Client: The target is a transcriptional regulator from Chloroflexota, possibly a single domain of it.

Target sequence: MVILLVVVQAQDADMVTSSLRKYGVVAFELSSTGAFLGRKNVTLLIPVETTNVELVLSELKRNCRQRIEYVSMPIEGQPLPIPSPIPITVGGATIFILEIDQYLEVLQ

Starting minibinder: MIIFEFQPLSDDEYIITIEYDRDKRARVMRFVSALVDEGGMELLAENVLREGDDWAEVEFRFRRR

Co-folded model of the target and the binder:
């Protein structure tokens, strides 16, 4: 088995979690960082059977691909928000892997 | 050998307990460091529960930032 630590943008986290559940893979949301002025990230802990590792990595790549999106954001210091199509890069996943022999879950 | 135990305590506090052979300590601690450095977690406590000559069982208590 492996334990995956996955850091993704919050906009991708629901899709990742839903996609993995179709294959019986459960992702635990450990944290989310604040969304003020910045992109919110979500940290997922994902225990994965060895037979599913390639599938899970493929689903992460599909759901968290880097792409350019255009957004309208207020510019600080202006009296009114002005629509300004600004290209930003979104997506991507940071993945850390730990090989393990046994996974145990303790529920309270 | 690595045995990984996960215990959520609340929405923002977690216990991760890892039993490992000492020759695997570096990879275990690298993963724990990633939880803190990349995963947005604060390490509240590190407690050695049991240990022998060639192995340890360590409890890591986390809170999300």
């Amino acid at each position: 088995m492996v334990i995956l630590l996955v850091v993704v943008q919050a906009q991708d986290a629901d899709m990742v979690t839903s996609s993995l559940r179709k294959y019986g893979v459960v992702a635990f949301e450990l944290s989310s960082t604040g969304a003020f002025l910045g992109r919110k990230n979500v940290t997922l802990l994902i225990p994965v059977e060895t037979t599913n590792v390639e599938l899970v990595l493929s689903e992460l790549k599909r759901n968290c691909r880097q792409r350019i999106e255009y957004v309208s954001m207020p510019i600080e210091g202006q009296p009114l928000p002005i629509p300004s199509p600004i290209p930003i890069t979104v997506g991507g996943a940071t993945i850390f892997i730990l090989e393990i022999d046994q996974y145990l879950e303790v529920l309270q | 050998m690595i045995i990984f135990e996960f215990q959520p305590l609340s929405d923002d506090e977690y216990i991760i307990t890892i039993e490992y052979d000492r020759d695997k300590r570096a990879r275990v601690m690298r993963f724990v460091s990633a939880l803190v450095d990349e995963g947005g977690m604060e390490l509240l406590a590190e407690n050695v529960l049991r240990e022998g000559d060639d192995w340890a069982e360590v409890e890591f208590r986390f809170r999300r930032r």

Consultant: Every structure and outcome here is a computed prediction, with no experiment to confirm it.

Client: In the first round, is binding diminished when the binder carries E5R and L35I?

Consultant: Yes, predicted binding is greatly diminished. E5, on the binder's first strand, rests against target L104 and V106, while L35, on its helix, meets target L5. The variant cannot be placed reliably on the target, so it is unclear whether the charge reversal or the altered branching is responsible. The starting design stays as the parent sequence, the best so far and the basis for the next substitutions.

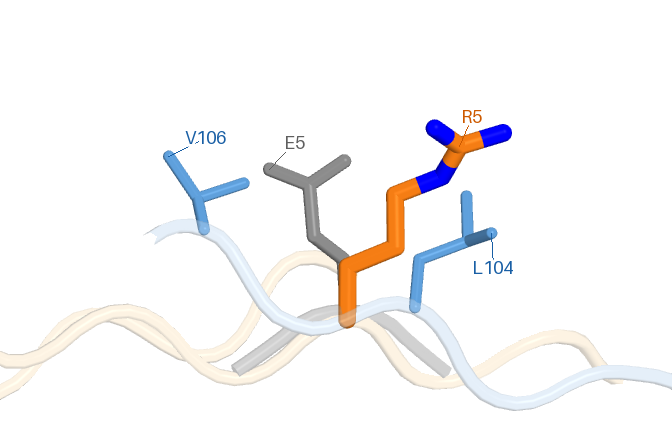
E5R is laid onto the parent's pose near target L104 and V106, with the old side chain gray, the new one orange and target residues blue. Only one of the repeated predictions is pictured each time, with dashes for its possible hydrogen bonds; some don't hold up in repeat predictions, and the text doesn't count them.

Client: Are I3L and Q7N likely to be harmful to binding?

Consultant: No, they are predicted to be neutral. Leucine at binder position 3 keeps the contact with target Q102 but loses L104. The shorter amide at position 7 still touches target V106 and adds a hydrogen bond to Q108. The loss and gain may cancel, or both may be minor. Neither substitution is kept.

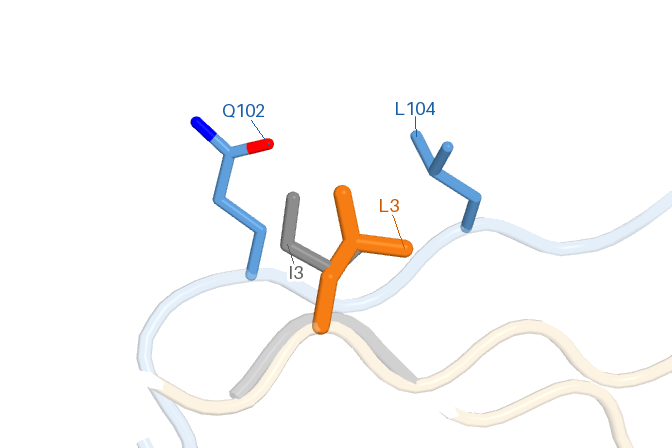
I3L is shown with target Q102 and L104.

Client: True or false: relative to the parent sequence, F4N with E5A would favor binding.

Consultant: False; the pair is predicted to disfavor it strongly. Binder F4 nestles among target I3, L45, L98, I100 and Y103, and its backbone hydrogen-bonds to Q102 and L104, pairing strand with strand. The variant has no dependable bound model. A small polar asparagine probably suits that hydrophobic pocket poorly, though trimming E5 may contribute. Both are dropped.

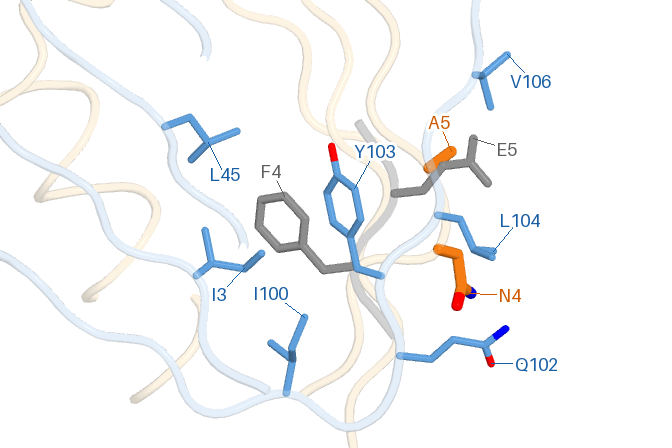
F4N and E5A are overlaid on the parent's pose among target I3, L45, I100, Y103, L104 and V106.

Client: Is binding diminished in the variant with P8L and F31W?

Consultant: Yes, sharply, according to the prediction. Binder P8 only grazes target V106 and Q108, whereas F31 reaches from the helix into target I3, L5, L45, F96, I97 and L98. Tryptophan may be too bulky there, but no trustworthy arrangement emerges, and losing the proline could matter too. The parent sequence stands.

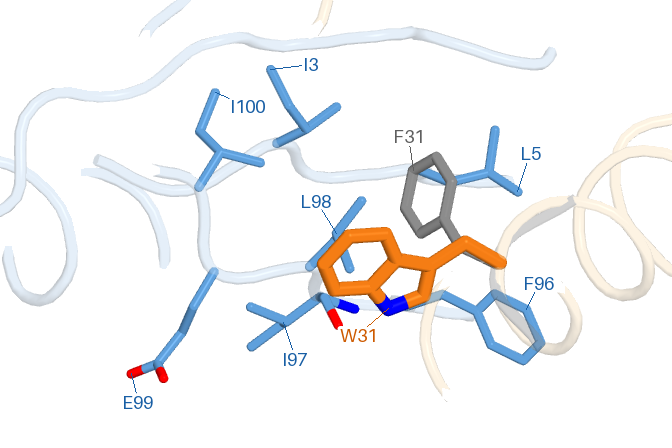
F31W is laid onto the parent's pose beside target I3, L5, F96, I97 and L98.

Client: Are A34M and E38F likely to harm binding?

Consultant: Yes, they are predicted to be harmful. Both helix positions touch target F96 before and after. Elsewhere, binder R27 loses target L98, and binder F31 loses target L45 and F96. The larger hydrophobic side chains may nudge the helix out of its seat. They are not carried forward.

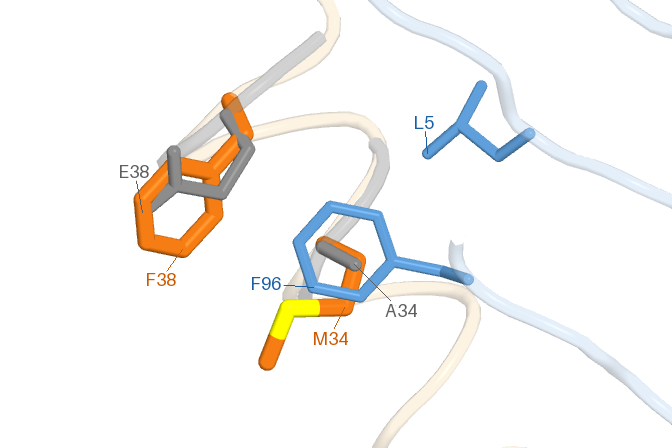
A34M and E38F are shown with target L5 and F96.

Client: True or false: F4Y with E5Y would favor binding over the parent sequence.

Consultant: False; modelled binding is far worse, and the binder's placement becomes uncertain. F4Y adds a hydroxyl to a ring held in a largely nonpolar pocket, while E5Y puts a large ring beside target L104 and V106. Burying a hydroxyl without a partner is usually costly, but this round cannot separate the two. Both are discarded.

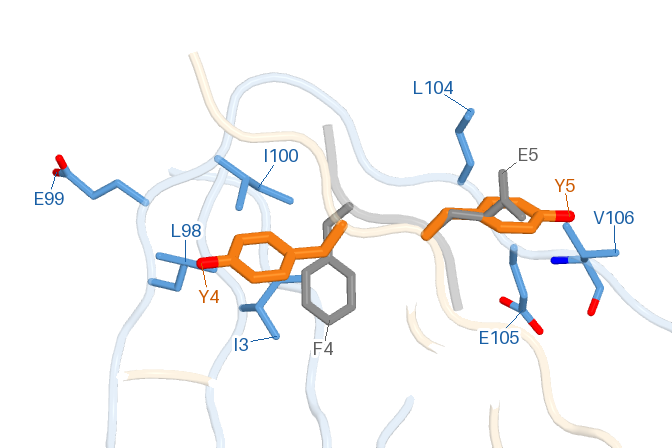
F4Y and E5Y are overlaid on the parent's pose near target I3, L98, I100, L104 and V106.

Client: Is binding diminished with F31W and E38D?

Consultant: Yes, the predicted loss is large. E38D shortens a side chain that touches target F96, and F31W enlarges the ring in the neighboring hydrophobic patch. The new contacts cannot be read with confidence. Both variants containing F31W fare badly, which casts suspicion on tryptophan without isolating it. The parent sequence is unchanged.

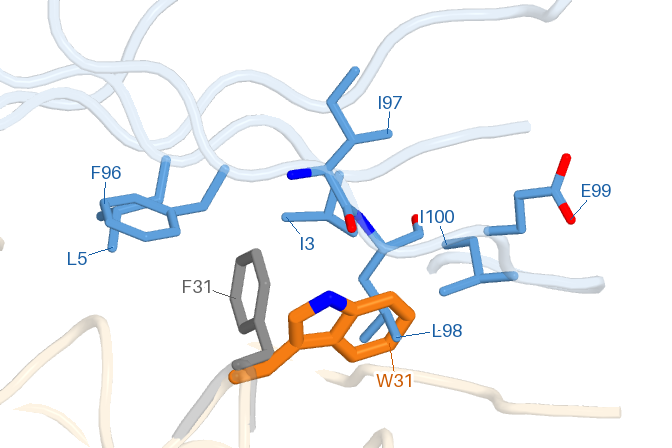
F31W is superimposed on the parent's pose with target I3, L5 and F96 through I100.

Client: Are I2H and G39N likely to be harmful?

Consultant: Yes, they are expected to harm binding severely. Binder I2 lies against target I100 and makes backbone hydrogen bonds with D101 and Q102, while the backbone of binder G39 bonds to target T43. The variant finds no convincing fit. Histidine may be too polar beside I100, or position 39 may need glycine's small size and flexibility. Neither is kept.

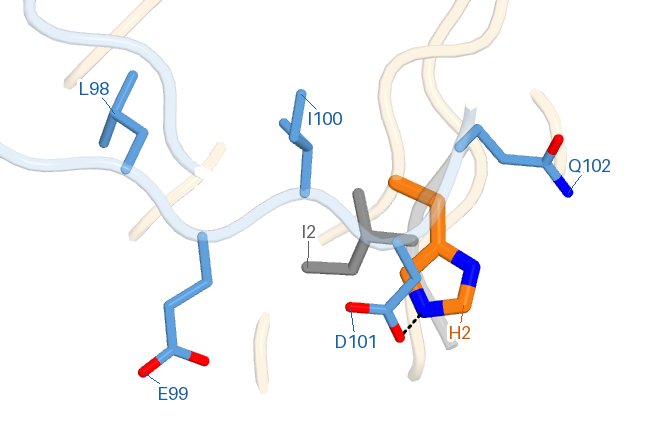
I2H is shown with target L98, I100, D101 and Q102.

Client: True or false: F31H with L35M would favor binding.

Consultant: False; the prediction is much worse, with no reliable complex to inspect. Histidine brings polar nitrogens to the hydrophobic patch that binder F31 covers, and methionine replaces the leucine against target L5. Together with the tryptophan variants, this suggests that position 31 needs both the size and the nonpolar character of phenylalanine, although it is never changed alone. The parent sequence stays.

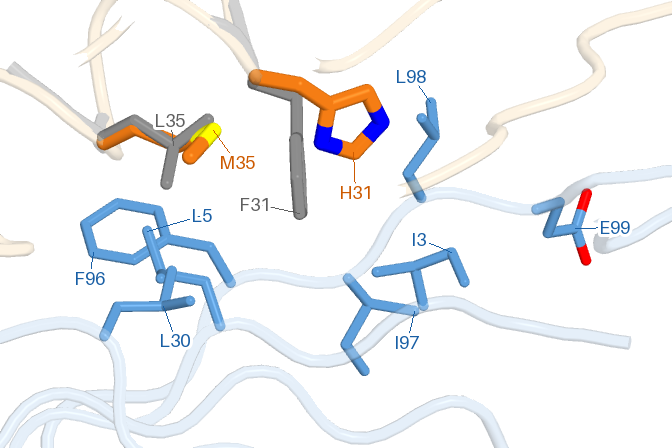
F31H and L35M are laid onto the parent's pose among target I3, L5, L30, F96 and L98.

Client: Is binding diminished in the variant with F6Y and R64A?

Consultant: No, it is predicted to be undiminished. Like phenylalanine, tyrosine at binder position 6 contacts target F28, L30, L45 and Y103 and keeps the backbone bonds to L104 and V106, so this site seems to have room for a hydroxyl. Position 64, on the binder's fourth strand, still touches target S31 as alanine. With no clear gain, the pair is set aside.

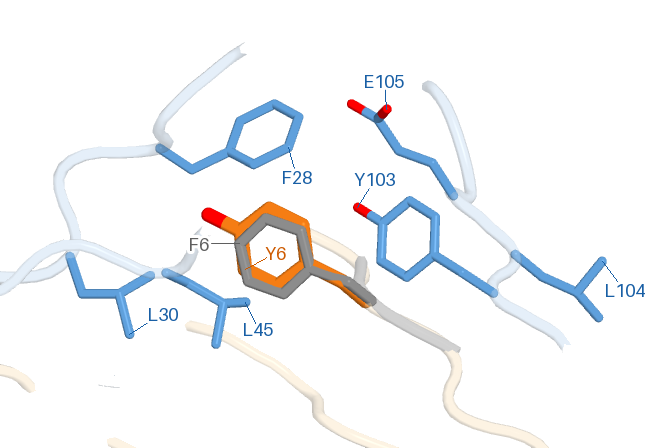
F6Y is shown with target F28, L30, L45 and Y103.

Client: Are F4Y and R64M likely to harm binding?

Consultant: Yes, heavily, in the prediction. Binder Y4 keeps the backbone pairing and the contacts with target I3, I100 and Y103, but loses L45 and L98. Binder Y14 also loses its hydrogen bond to the backbone of target L30. Since M64 still meets target S31, the likelier cause is a hydroxyl that stops the ring at position 4 from seating fully. Both substitutions are dropped.

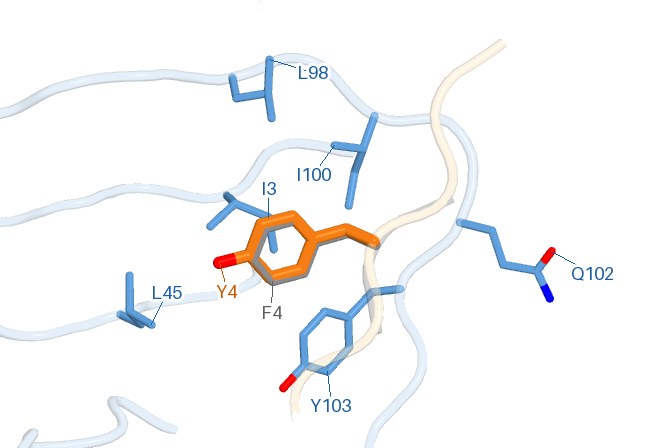
F4Y is shown among target I3, L45, L98, I100 and Y103.

Client: True or false: relative to the parent sequence, Y14H with D23S would favor binding.

Consultant: True, predicted binding improves. On the binder's second strand, H14 touches target L30 and hydrogen-bonds to its backbone, just as tyrosine does. Loop position 23 has no lasting contact with the target as either residue. The contacts therefore do not explain the gain, and neither substitution can take sole credit. Both enter the parent sequence.

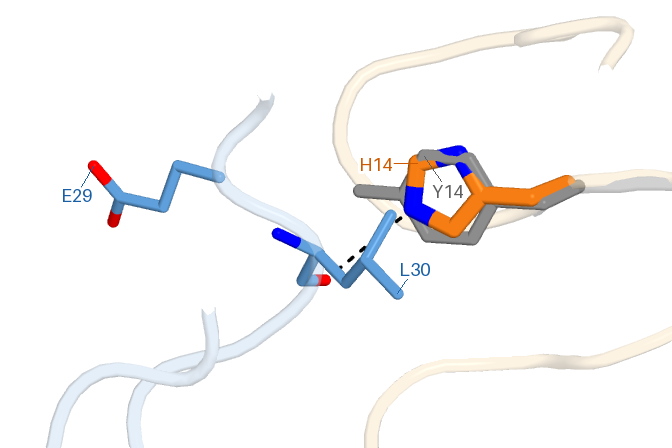
Y14H is shown beside target E29 and L30.

Client: Is binding diminished when M41L and R64A are added to that new parent?

Consultant: No; it is predicted to be enhanced. Position 41, on the binder's third strand, stays against target L30, and position 64 stays against target S31. Leucine is less flexible than methionine and may fit L30 at a lower cost. The earlier neutral result with R64A hints that M41L matters more, but that variant also carries F6Y and has a different parent. Both substitutions are carried forward.

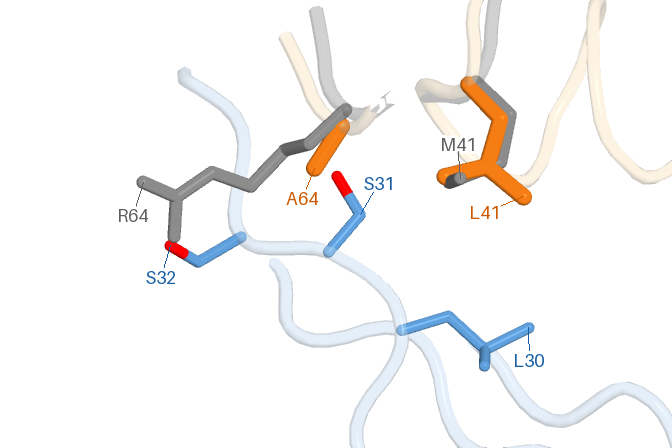
M41L and R64A are shown with target L30, S31 and S32.

Client: Are P8K and E59Q likely to be harmful?

Consultant: No, they are expected to be neutral. Binder K8 trades proline's faint contact with target V106 and Q108 for a hydrogen bond to the backbone of target E29. Position 59, on the fourth strand, makes no consistent target contact either way. The new bond may only repay the cost of ordering a flexible lysine. The parent sequence stands.

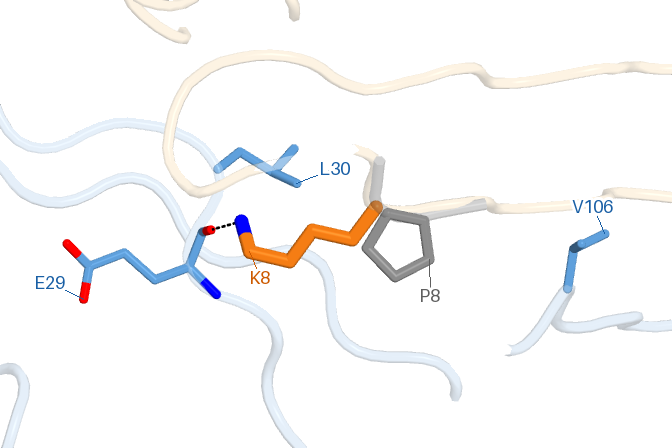
P8K is shown with target E29, L30 and V106.

Client: True or false: F4L with L35A would favor binding.

Consultant: False; the pair is predicted to disfavor it. Binder L4 retains the backbone bonds and touches target I3, I100 and Y103, but no longer reaches L45 or L98. Binder A35 only brushes target L5. Binder M1 also loses target D101, and F31 loses target F96 and I97. The smaller side chains probably leave the hydrophobic interface underfilled, and neither is kept.

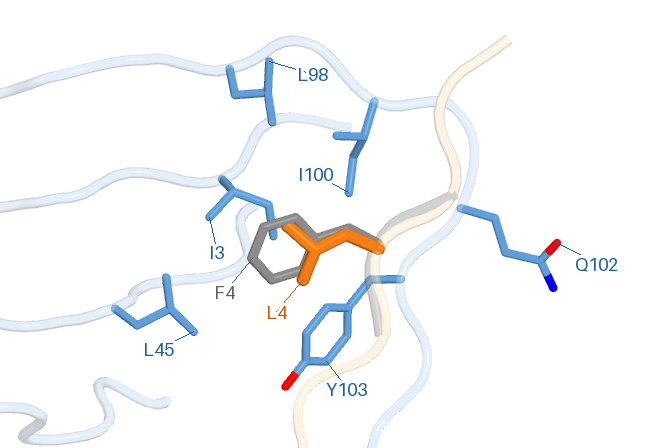
F4L is shown among target I3, L45, L98, I100 and Y103.

Client: Is binding diminished with P8K and A45S?

Consultant: No, modelled binding is about the same. Binder K8 again replaces proline's glancing contacts with a bond to the backbone of target E29. Binder position 45, on the third strand, does not steadily engage the target before or after. The extra hydrogen bond again comes without an evident benefit, so the parent sequence is retained.

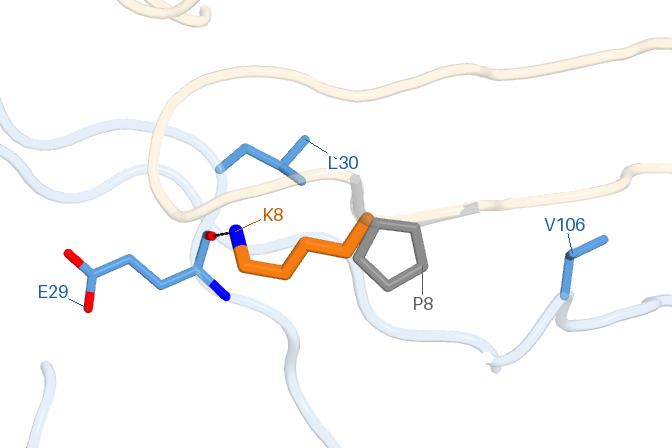
P8K is shown near target E29, L30 and V106.

Client: Which design is best overall?

Consultant: The one carrying Y14H, D23S, M41L and R64A. It is predicted to bind better than the starting design, and its interface is modelled with confidence. That interface also includes a hydrogen bond from the backbone of binder G40 to target S31.

Final sequence: MIIFEFQPLSDDEHIITIEYDRSKRARVMRFVSALVDEGGLELLAENVLREGDDWAEVEFRFRAR

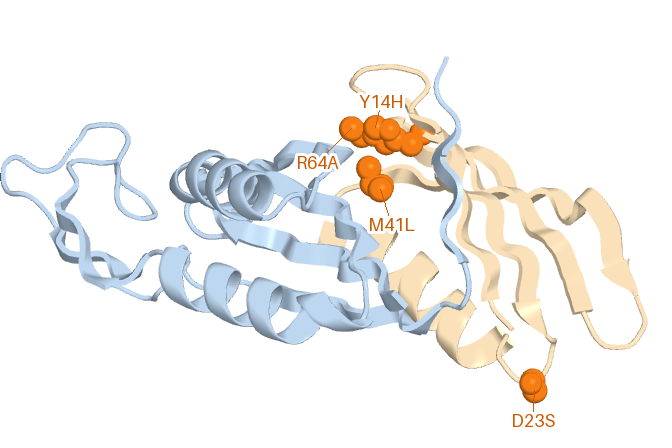
The final complex shows the target in pale blue and the binder in pale orange, with the side chains from Y14H, D23S, M41L and R64A as orange spheres.

Client: What does this target want from a binder?

Consultant: The predictions favor a first strand whose backbone pairs, through binder positions 2, 4 and 6, with target D101, Q102, L104 and V106. Along it, they favor a nonpolar isoleucine at 2, phenylalanine at 4 to reach target L45 and L98, and either phenylalanine or tyrosine at 6. On the helix, they favor F31 in the hydrophobic patch, leucine at 35 against target L5, and glycine at 39. Around target L30, the best design offers a hydrogen-bonding histidine at 14 and leucine at 41, while alanine suffices at 64. Binder positions 3, 7 and 8 appear to allow some variation.

Because the substitutions come in pairs, these preferences are inferences. Still, the predictions argue against polar or smaller side chains at 4, larger or more polar rings at 31, and added bulk at 34 and 38 together. They favor a close hydrophobic fit at the center over extra hydrogen bonds at the edge.